User: The target is the transcriptional regulator MntR from Alphaproteobacteria.

Target sequence: MSDGPESQADRFSKARSERASALLEDYTELIADLTDEHGEARLVDIARAMGIAHPTAAKAVSRLKREGLATSRPYRGVFLTEAGEAMAEKARIRHALVFDLLLAIGVPKEAAELDAEGIEHHVSDETLTAFEAFLRKG

Starting nanobody, numbered sequentially along the chain: EVQLVESGGGLVQPGRSLTLSCAASGFTIEYYEMGWYRQAPGKQRELVAAIIIRRPDYADSVKGRFTISRDNAKNSIYLQMNSLRPEDTALYYCAREQGIRGISEIIWGQGTQVTVSS

Co-folded model of the target and the binder:
Amino acid sequence: MSDGPESQADRFSKARSERASALLEDYTELIADLTDEHGEARLVDIARAMGIAHPTAAKAVSRLKREGLATSRPYRGVFLTEAGEAMAEKARIRHALVFDLLLAIGVPKEAAELDAEGIEHHVSDETLTAFEAFLRKG
Amino acid sequence: EVQLVESGGGLVQPGRSLTLSCAASGFTIEYYEMGWYRQAPGKQRELVAAIIIRRPDYADSVKGRFTISRDNAKNSIYLQMNSLRPEDTALYYCAREQGIRGISEIIWGQGTQVTVSS
Repeated sequence: MSDGPESQADRFSKARSERASALLEDYTELIADLTDEHGEARLVDIARAMGIAHPTAAKAVSRLKREGLATSRPYRGVFLTEAGEAMAEKARIRHALVFDLLLAIGVPKEAAELDAEGIEHHVSDETLTAFEAFLRKG
Repeated sequence: EVQLVESGGGLVQPGRSLTLSCAASGFTIEYYEMGWYRQAPGKQRELVAAIIIRRPDYADSVKGRFTISRDNAKNSIYLQMNSLRPEDTALYYCAREQGIRGISEIIWGQGTQVTVSS
């Protein structure tokens, strides 16, 4: 047995980072959806869609701005940068692949929607590639 | 601007075939759930067929007769309608389904009329 160089603290830190990154993806996807629907993504709509308080949504948007994923202007909504749009598109594709995979193996649609949201951020690029290959075979 | 434009409708006799086309612009269809709906006079709009990548879903009344397909290179979806019946008469709509979180509205085309009668 081995107490290799990776500590338990390192594993917890990695898990927190992965959850934080997953949340950024959720916000960029939401902002893209709101922009499609309304032409803009306002903080009030973001907060409502995520089921969170206004200050929490404001903090999330501030983080998106620090990461170069979003911008905002006075009296205007939140806008994705080119990097934010790419992240949102990648998140949308991941969700679609996981969702359609679940349907293909017989999961009922309502359950597949919930389960896709629950697992999509934990699926590696290698697994997504395999899902897509399986789906396109037929 | 996101648009869906249907074509291929017309008047046909029972038992004949039609192919409907829907060209999308303003977005790339490849990873969206896309569908065909229809609305007969006096009835509610109903799902006919839907598809993401692999599994098409069909209304029971059209299974075995209708086939939905997609051509990502042409950014289009199609509905092959075989063995048409008078009860298939309806205005047929192409649709991009709601977004994953239910926030984006369904995007509808203008519709193309299919009339099946002798």

All structures and binding outcomes here are computed rather than measured.

Is the Arg101→Asn variant of the nanobody predicted to bind the target more strongly?

Reply: No, it is predicted to bind far more weakly than the start. Arg101, in CDR3, forms salt bridges with the target's Asp26 and Glu117. With asparagine, no reliable binding pose emerges, perhaps because this short side chain cannot reach the acidic patch.

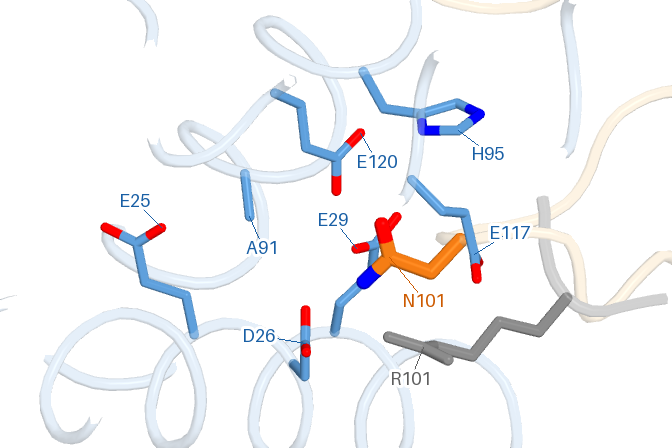
Arg101→Asn laid onto the earlier pose near target Asp26 and Glu117, with the old side chain gray, the new one orange and target residues blue. The close-ups each come from a single predicted structure, whose polar contacts are dashed; only those that persist from model to model count as bonds in the text.

User: Does the Ile52→Val variant lose affinity for the target?

Reply: Yes, predicted affinity falls. Ile52, in CDR2, rests against the target's Phe99 and Asp100, while the valine variant cannot be placed with confidence. Valine is one carbon smaller and may leave that space underfilled.

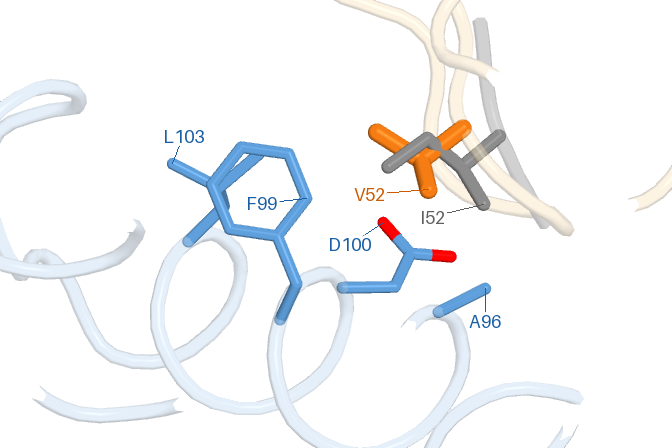
Ile52→Val beside target Phe99 and Asp100.

User: Should Gly99→Lys be considered a downgrade from the running best?

Reply: No, it is a predicted upgrade and becomes the running best. Gly99, in CDR3, has no consistent contact with the target. Lysine reaches the target's Asp33 and forms a salt bridge, while the binder's Ile100 gains packing against target Glu113. A long, positive side chain plausibly suits this acidic surface.

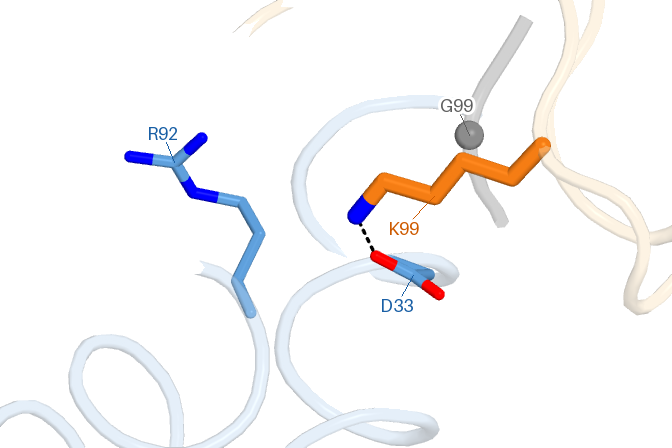
Gly99→Lys with target Asp33 and Arg92.

User: Ile53→Val: good idea or bad idea for binding?

Reply: Bad idea; predicted binding drops sharply. Ile53, in CDR2, lies against the target's Leu135 and Arg136, and its backbone hydrogen-bonds to target Asp100. Valine yields no dependable pose, suggesting that isoleucine's extra carbon helps seat the loop.

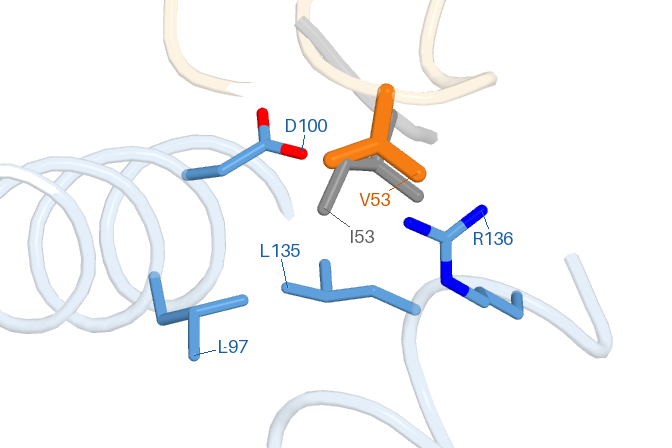
Ile53→Val overlaid on the earlier pose, with target Asp100, Leu135 and Arg136.

User: If Tyr31→Leu went into the binder, would the complex be more or less stable?

Reply: Much less stable, by prediction. Tyr31, in CDR1, packs against the target's Ile93, Leu97 and Glu132, hydrogen-bonding to that glutamate and, through its backbone, to target Arg92. The leucine variant has no convincing pose, so hydrophobicity alone seems a poor replacement for the ring and hydroxyl.

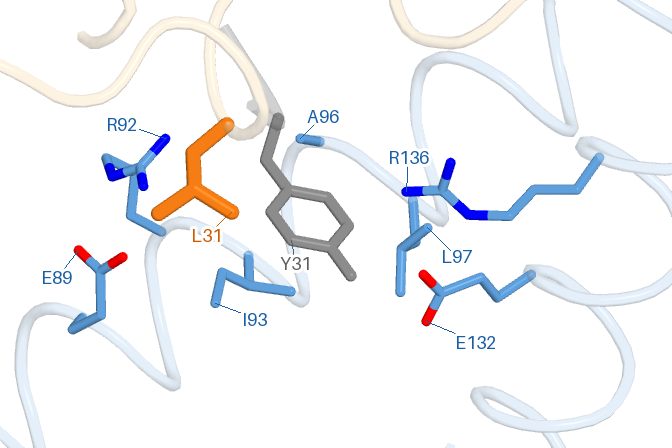
Tyr31→Leu set on the earlier pose, near target Ile93, Leu97 and Glu132.

User: Any binding penalty from Glu30→Leu?

Reply: Yes, a large predicted penalty. Glu30, in CDR1, forms a salt bridge with the target's Arg136 but also sits near the like-charged target Glu132. With leucine, the binder's placement becomes uncertain. The salt bridge probably outweighs any repulsion.

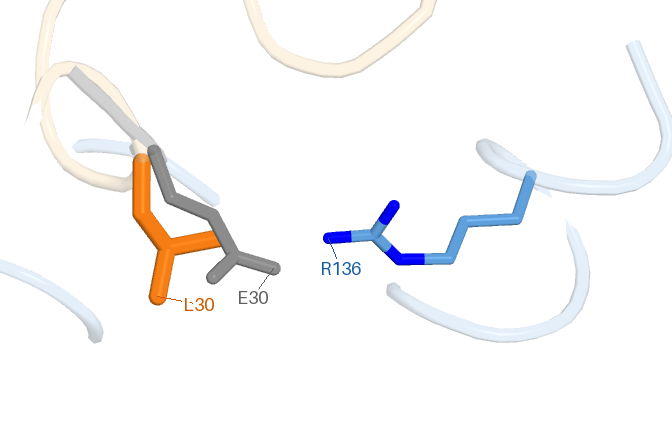
Glu30→Leu laid onto the earlier pose beside target Arg136.

User: Is the Arg96→Thr variant predicted to bind more strongly?

Reply: No, it is expected to bind far more weakly. Arg96, at the base of CDR3, pairs with the target's Asp36 in a salt bridge. Threonine has neither the charge nor the reach, which may explain why no reliable pose is found.

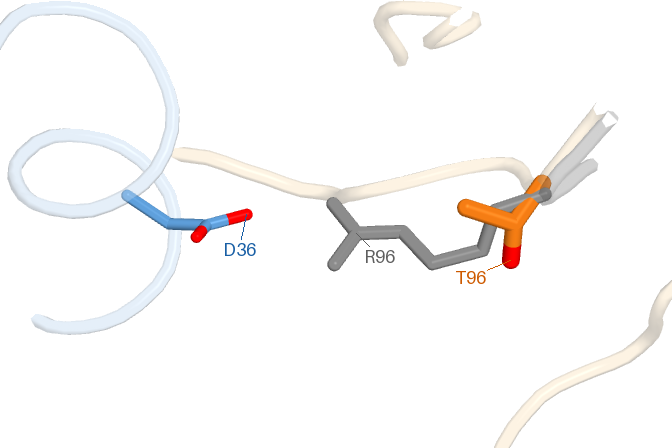
Arg96→Thr overlaid on the earlier pose beside target Asp36.

User: Does the Arg101→Gln variant lose affinity?

Reply: No, predicted affinity is about preserved, and the running best keeps arginine. There, Arg101 forms salt bridges with the target's Asp26, Glu29, Glu117 and Glu120, whereas glutamine only grazes target Glu113 and Glu117. New contacts may compensate: the binder's Lys99 backbone bonds to target His95, and its Arg96 and Ile107 pack against target Asp36 and Glu37. With Lys99 present, a charge at 101 seems dispensable.

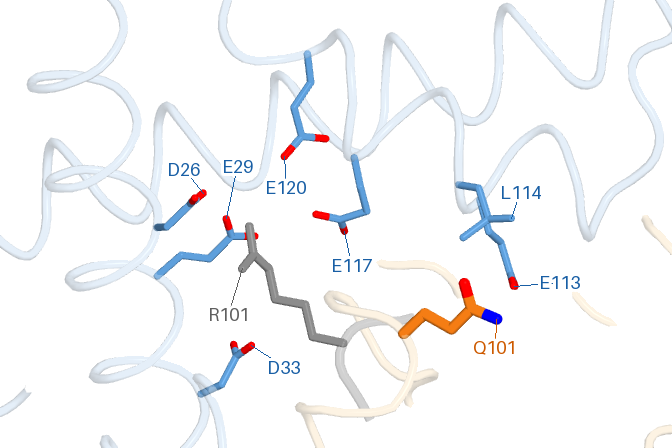
Arg101→Gln among target Asp26, Glu29, Glu113, Glu117 and Glu120.

User: Would Arg101→Phe count as a downgrade from the running best?

Reply: Yes, a large predicted downgrade. Phenylalanine cannot form arginine's salt bridges, and the variant lacks a trustworthy pose. Taken with glutamine and asparagine, this suggests that the acidic patch prefers a side chain both long and polar, although the asparagine variant also lacks Lys99.

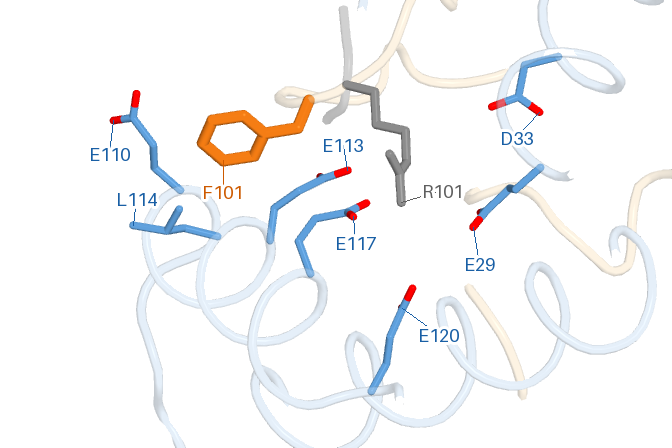
Arg101→Phe with target Glu29, Glu113, Glu117 and Glu120.

User: Tyr31→Phe: good or bad for binding?

Reply: Bad; modelled binding drops. Phenylalanine packs against the target's Glu89, Arg92 and Ile93, giving up tyrosine's contacts with target Leu97 and Glu132. Among other shifts, the binder's Glu30 loses its salt bridge to target Arg136, and its Arg54 comes near that same positive residue. The hydroxyl's bond to Glu132 likely holds CDR1 in position.

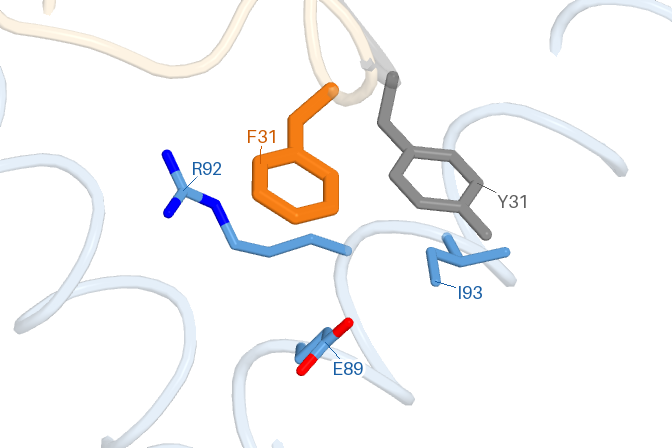
Tyr31→Phe near target Glu89, Arg92 and Ile93, with the old binder laid onto the new pose.

User: With Tyr31→Ile, would the complex be more or less stable?

Reply: Far less stable in the predictions. Isoleucine cannot make tyrosine's hydrogen bond to target Glu132, and no clear pose results. Both aliphatic replacements fare very poorly while phenylalanine costs less, so the ring and hydroxyl each appear to contribute.

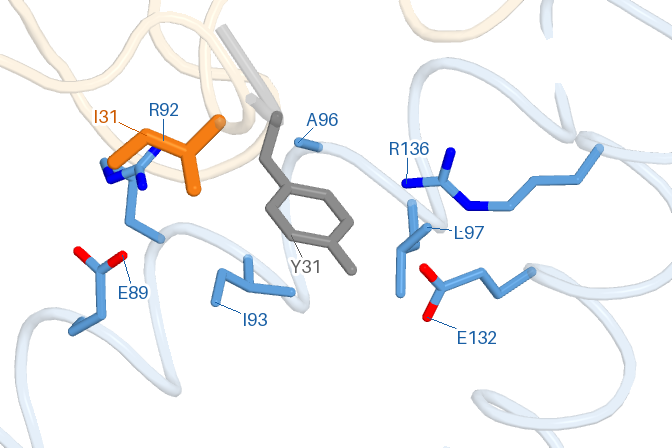
Tyr31→Ile set on the earlier pose, near target Ile93, Leu97 and Glu132.

User: Any binding penalty from Ile52→Glu?

Reply: Yes, a heavy one is predicted. Isoleucine's packing against the target's Phe99 and Asp100 gives way to an uncertain pose. A carboxylate would probably be costly to bury there and be repelled by the aspartate.

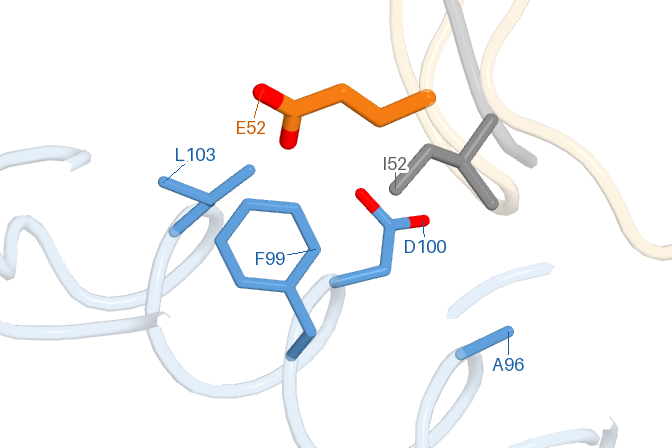
Ile52→Glu overlaid on the earlier pose, with target Phe99 and Asp100.

User: Is the Arg55→His variant predicted to bind more strongly?

Reply: Yes, predicted binding improves, and His55 joins Lys99 in the running best. Arg55, in CDR2, makes no lasting target contact. Histidine settles against the target's Leu103 and Ala104, and its backbone hydrogen-bonds to target Asp100. The compact ring seems to fit this nonpolar patch better. CDR3 contacts also shift, with Lys99 trading its salt bridge to target Asp33 for one to Glu117, which the binder's Arg101 releases.

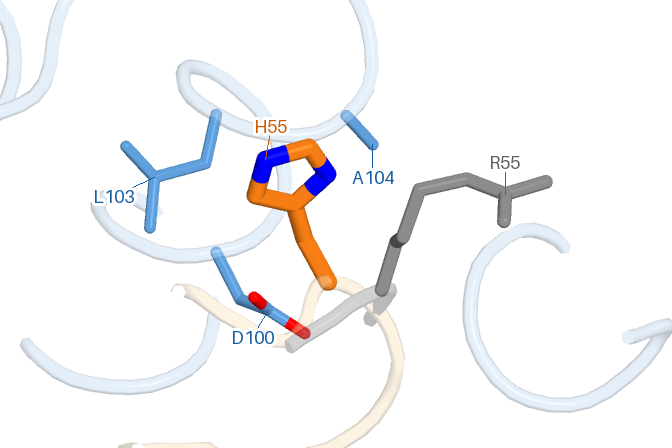
Arg55→His near target Asp100, Leu103 and Ala104, with the old binder laid onto the new pose.

User: Does the Tyr32→Arg variant lose affinity?

Reply: No, computed affinity holds about steady, and Tyr32 stays. This CDR1 tyrosine packs against and hydrogen-bonds to the target's Arg92. Arginine keeps the packing and adds salt bridges to target Asp33 and Asp36, but brings a positive charge close to Arg92. The binder's Arg101 also loses a salt bridge to target Glu113, so gains and losses may cancel.

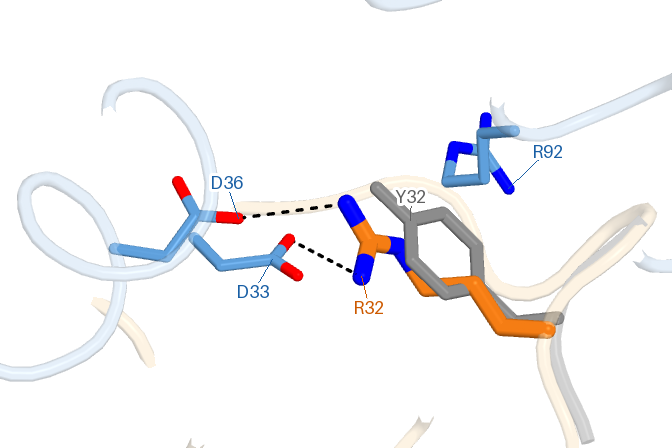
Tyr32→Arg with target Asp33, Asp36 and Arg92.

User: Should Ile52→Asp be considered a downgrade?

Reply: Yes, a severe predicted downgrade. Ile52 now touches the target's Ala96 as well as Phe99 and Asp100, and aspartate gives no credible pose. Valine's loss and the larger losses with both acids point to a need for nonpolar bulk.

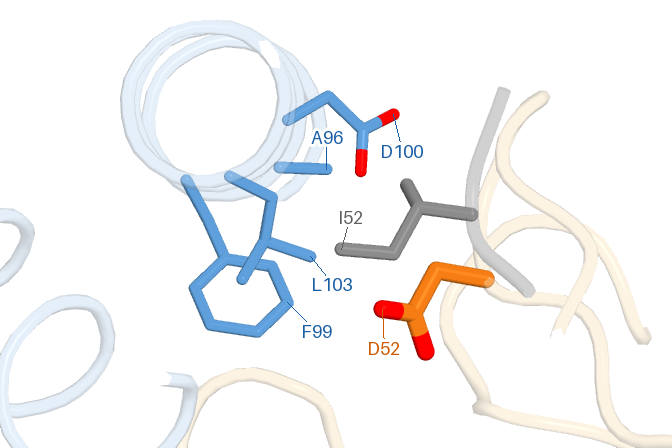
Ile52→Asp beside target Ala96, Phe99 and Asp100.

User: Arg54→Leu: good idea or bad idea?

Reply: Bad idea; predicted binding falls. At this CDR2 position, both residues touch the target's Leu135 and bond through their backbone to target Asp100. Leucine adds packing against target Arg136 but loses arginine's hydrogen bond to the backbone of target Phe134. The binder's Lys99 also loses salt bridges to target Glu29 and Glu117, so the cost may be partly indirect.

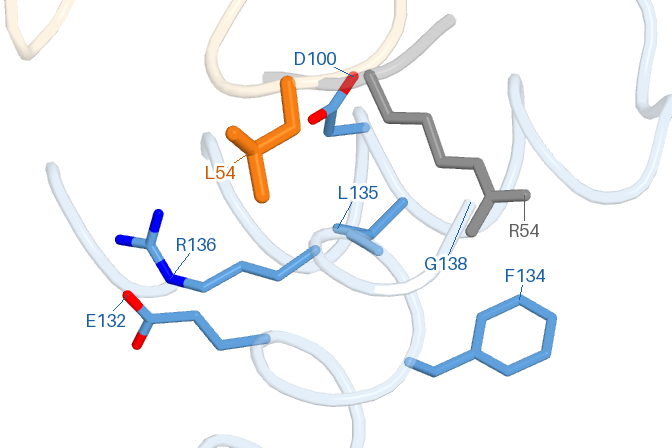
Arg54→Leu with target Asp100, Phe134, Leu135 and Arg136.

User: If Glu105→Leu went in, would the complex be more or less stable?

Reply: More stable, by prediction, so this variant becomes the running best. Glu105, in CDR3, touches the target's Glu37 and makes a backbone hydrogen bond to it, placing like charges together. Leucine instead rests against target Asp33. The binder's Arg96 gains a salt bridge to that aspartate and its Gln98 a hydrogen bond to target Glu29, while its Lys99 loses the bridges to target Glu29 and Glu117. Relief of repulsion is a likely reason for the gain.

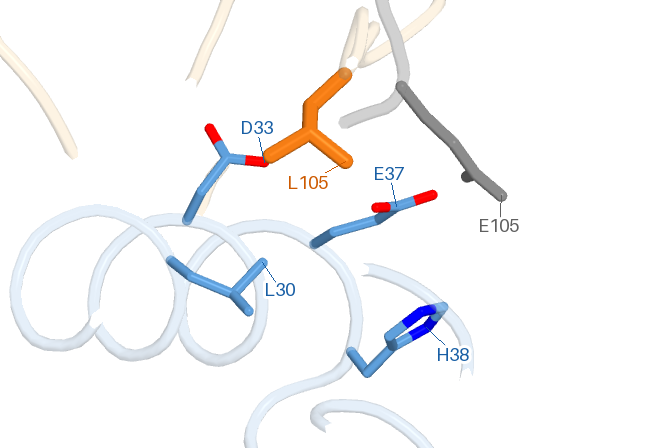
Glu105→Leu near target Asp33 and Glu37.

User: Which variant ranks best overall, and what does this target want from a binder?

Reply: The best is Gly99→Lys + Arg55→His + Glu105→Leu, with a confidently modelled interface and far better predicted binding than the start.

Its sequence: EVQLVESGGGLVQPGRSLTLSCAASGFTIEYYEMGWYRQAPGKQRELVAAIIIRHPDYADSVKGRFTISRDNAKNSIYLQMNSLRPEDTALYYCAREQKIRGISLIIWGQGTQVTVSS

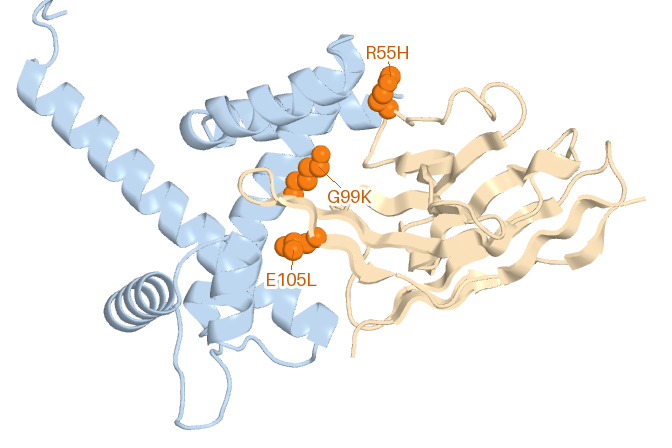
The whole final complex, with the target pale blue, the binder pale orange and the substituted His55, Lys99 and Leu105 as orange spheres.

In CDR1, the predictions favor an acidic Glu30 opposite target Arg136, and Tyr31 with both ring and hydroxyl against target Ile93, Leu97 and Glu132. In CDR2, they favor isoleucine's full nonpolar bulk at 52 and 53, a hydrogen-bonding Arg54 and a compact His55, with the loop's backbone bonded to target Asp100.

CDR3 faces an acidic surface, where the predictions favor a positive Arg96, lysine over glycine at 99, a long polar side chain at 101 and an uncharged leucine at 105. Lys99 changes partners between variants and ends up against target Glu113, so its value cannot be tied to a particular salt bridge.

The predictions argue against trimming 52 or 53 to valine, putting an acid at 52 or 105, using aliphatic residues at 31, replacing the charged side chains at 30, 54 or 96 with the neutral ones tried, and placing asparagine or phenylalanine at 101.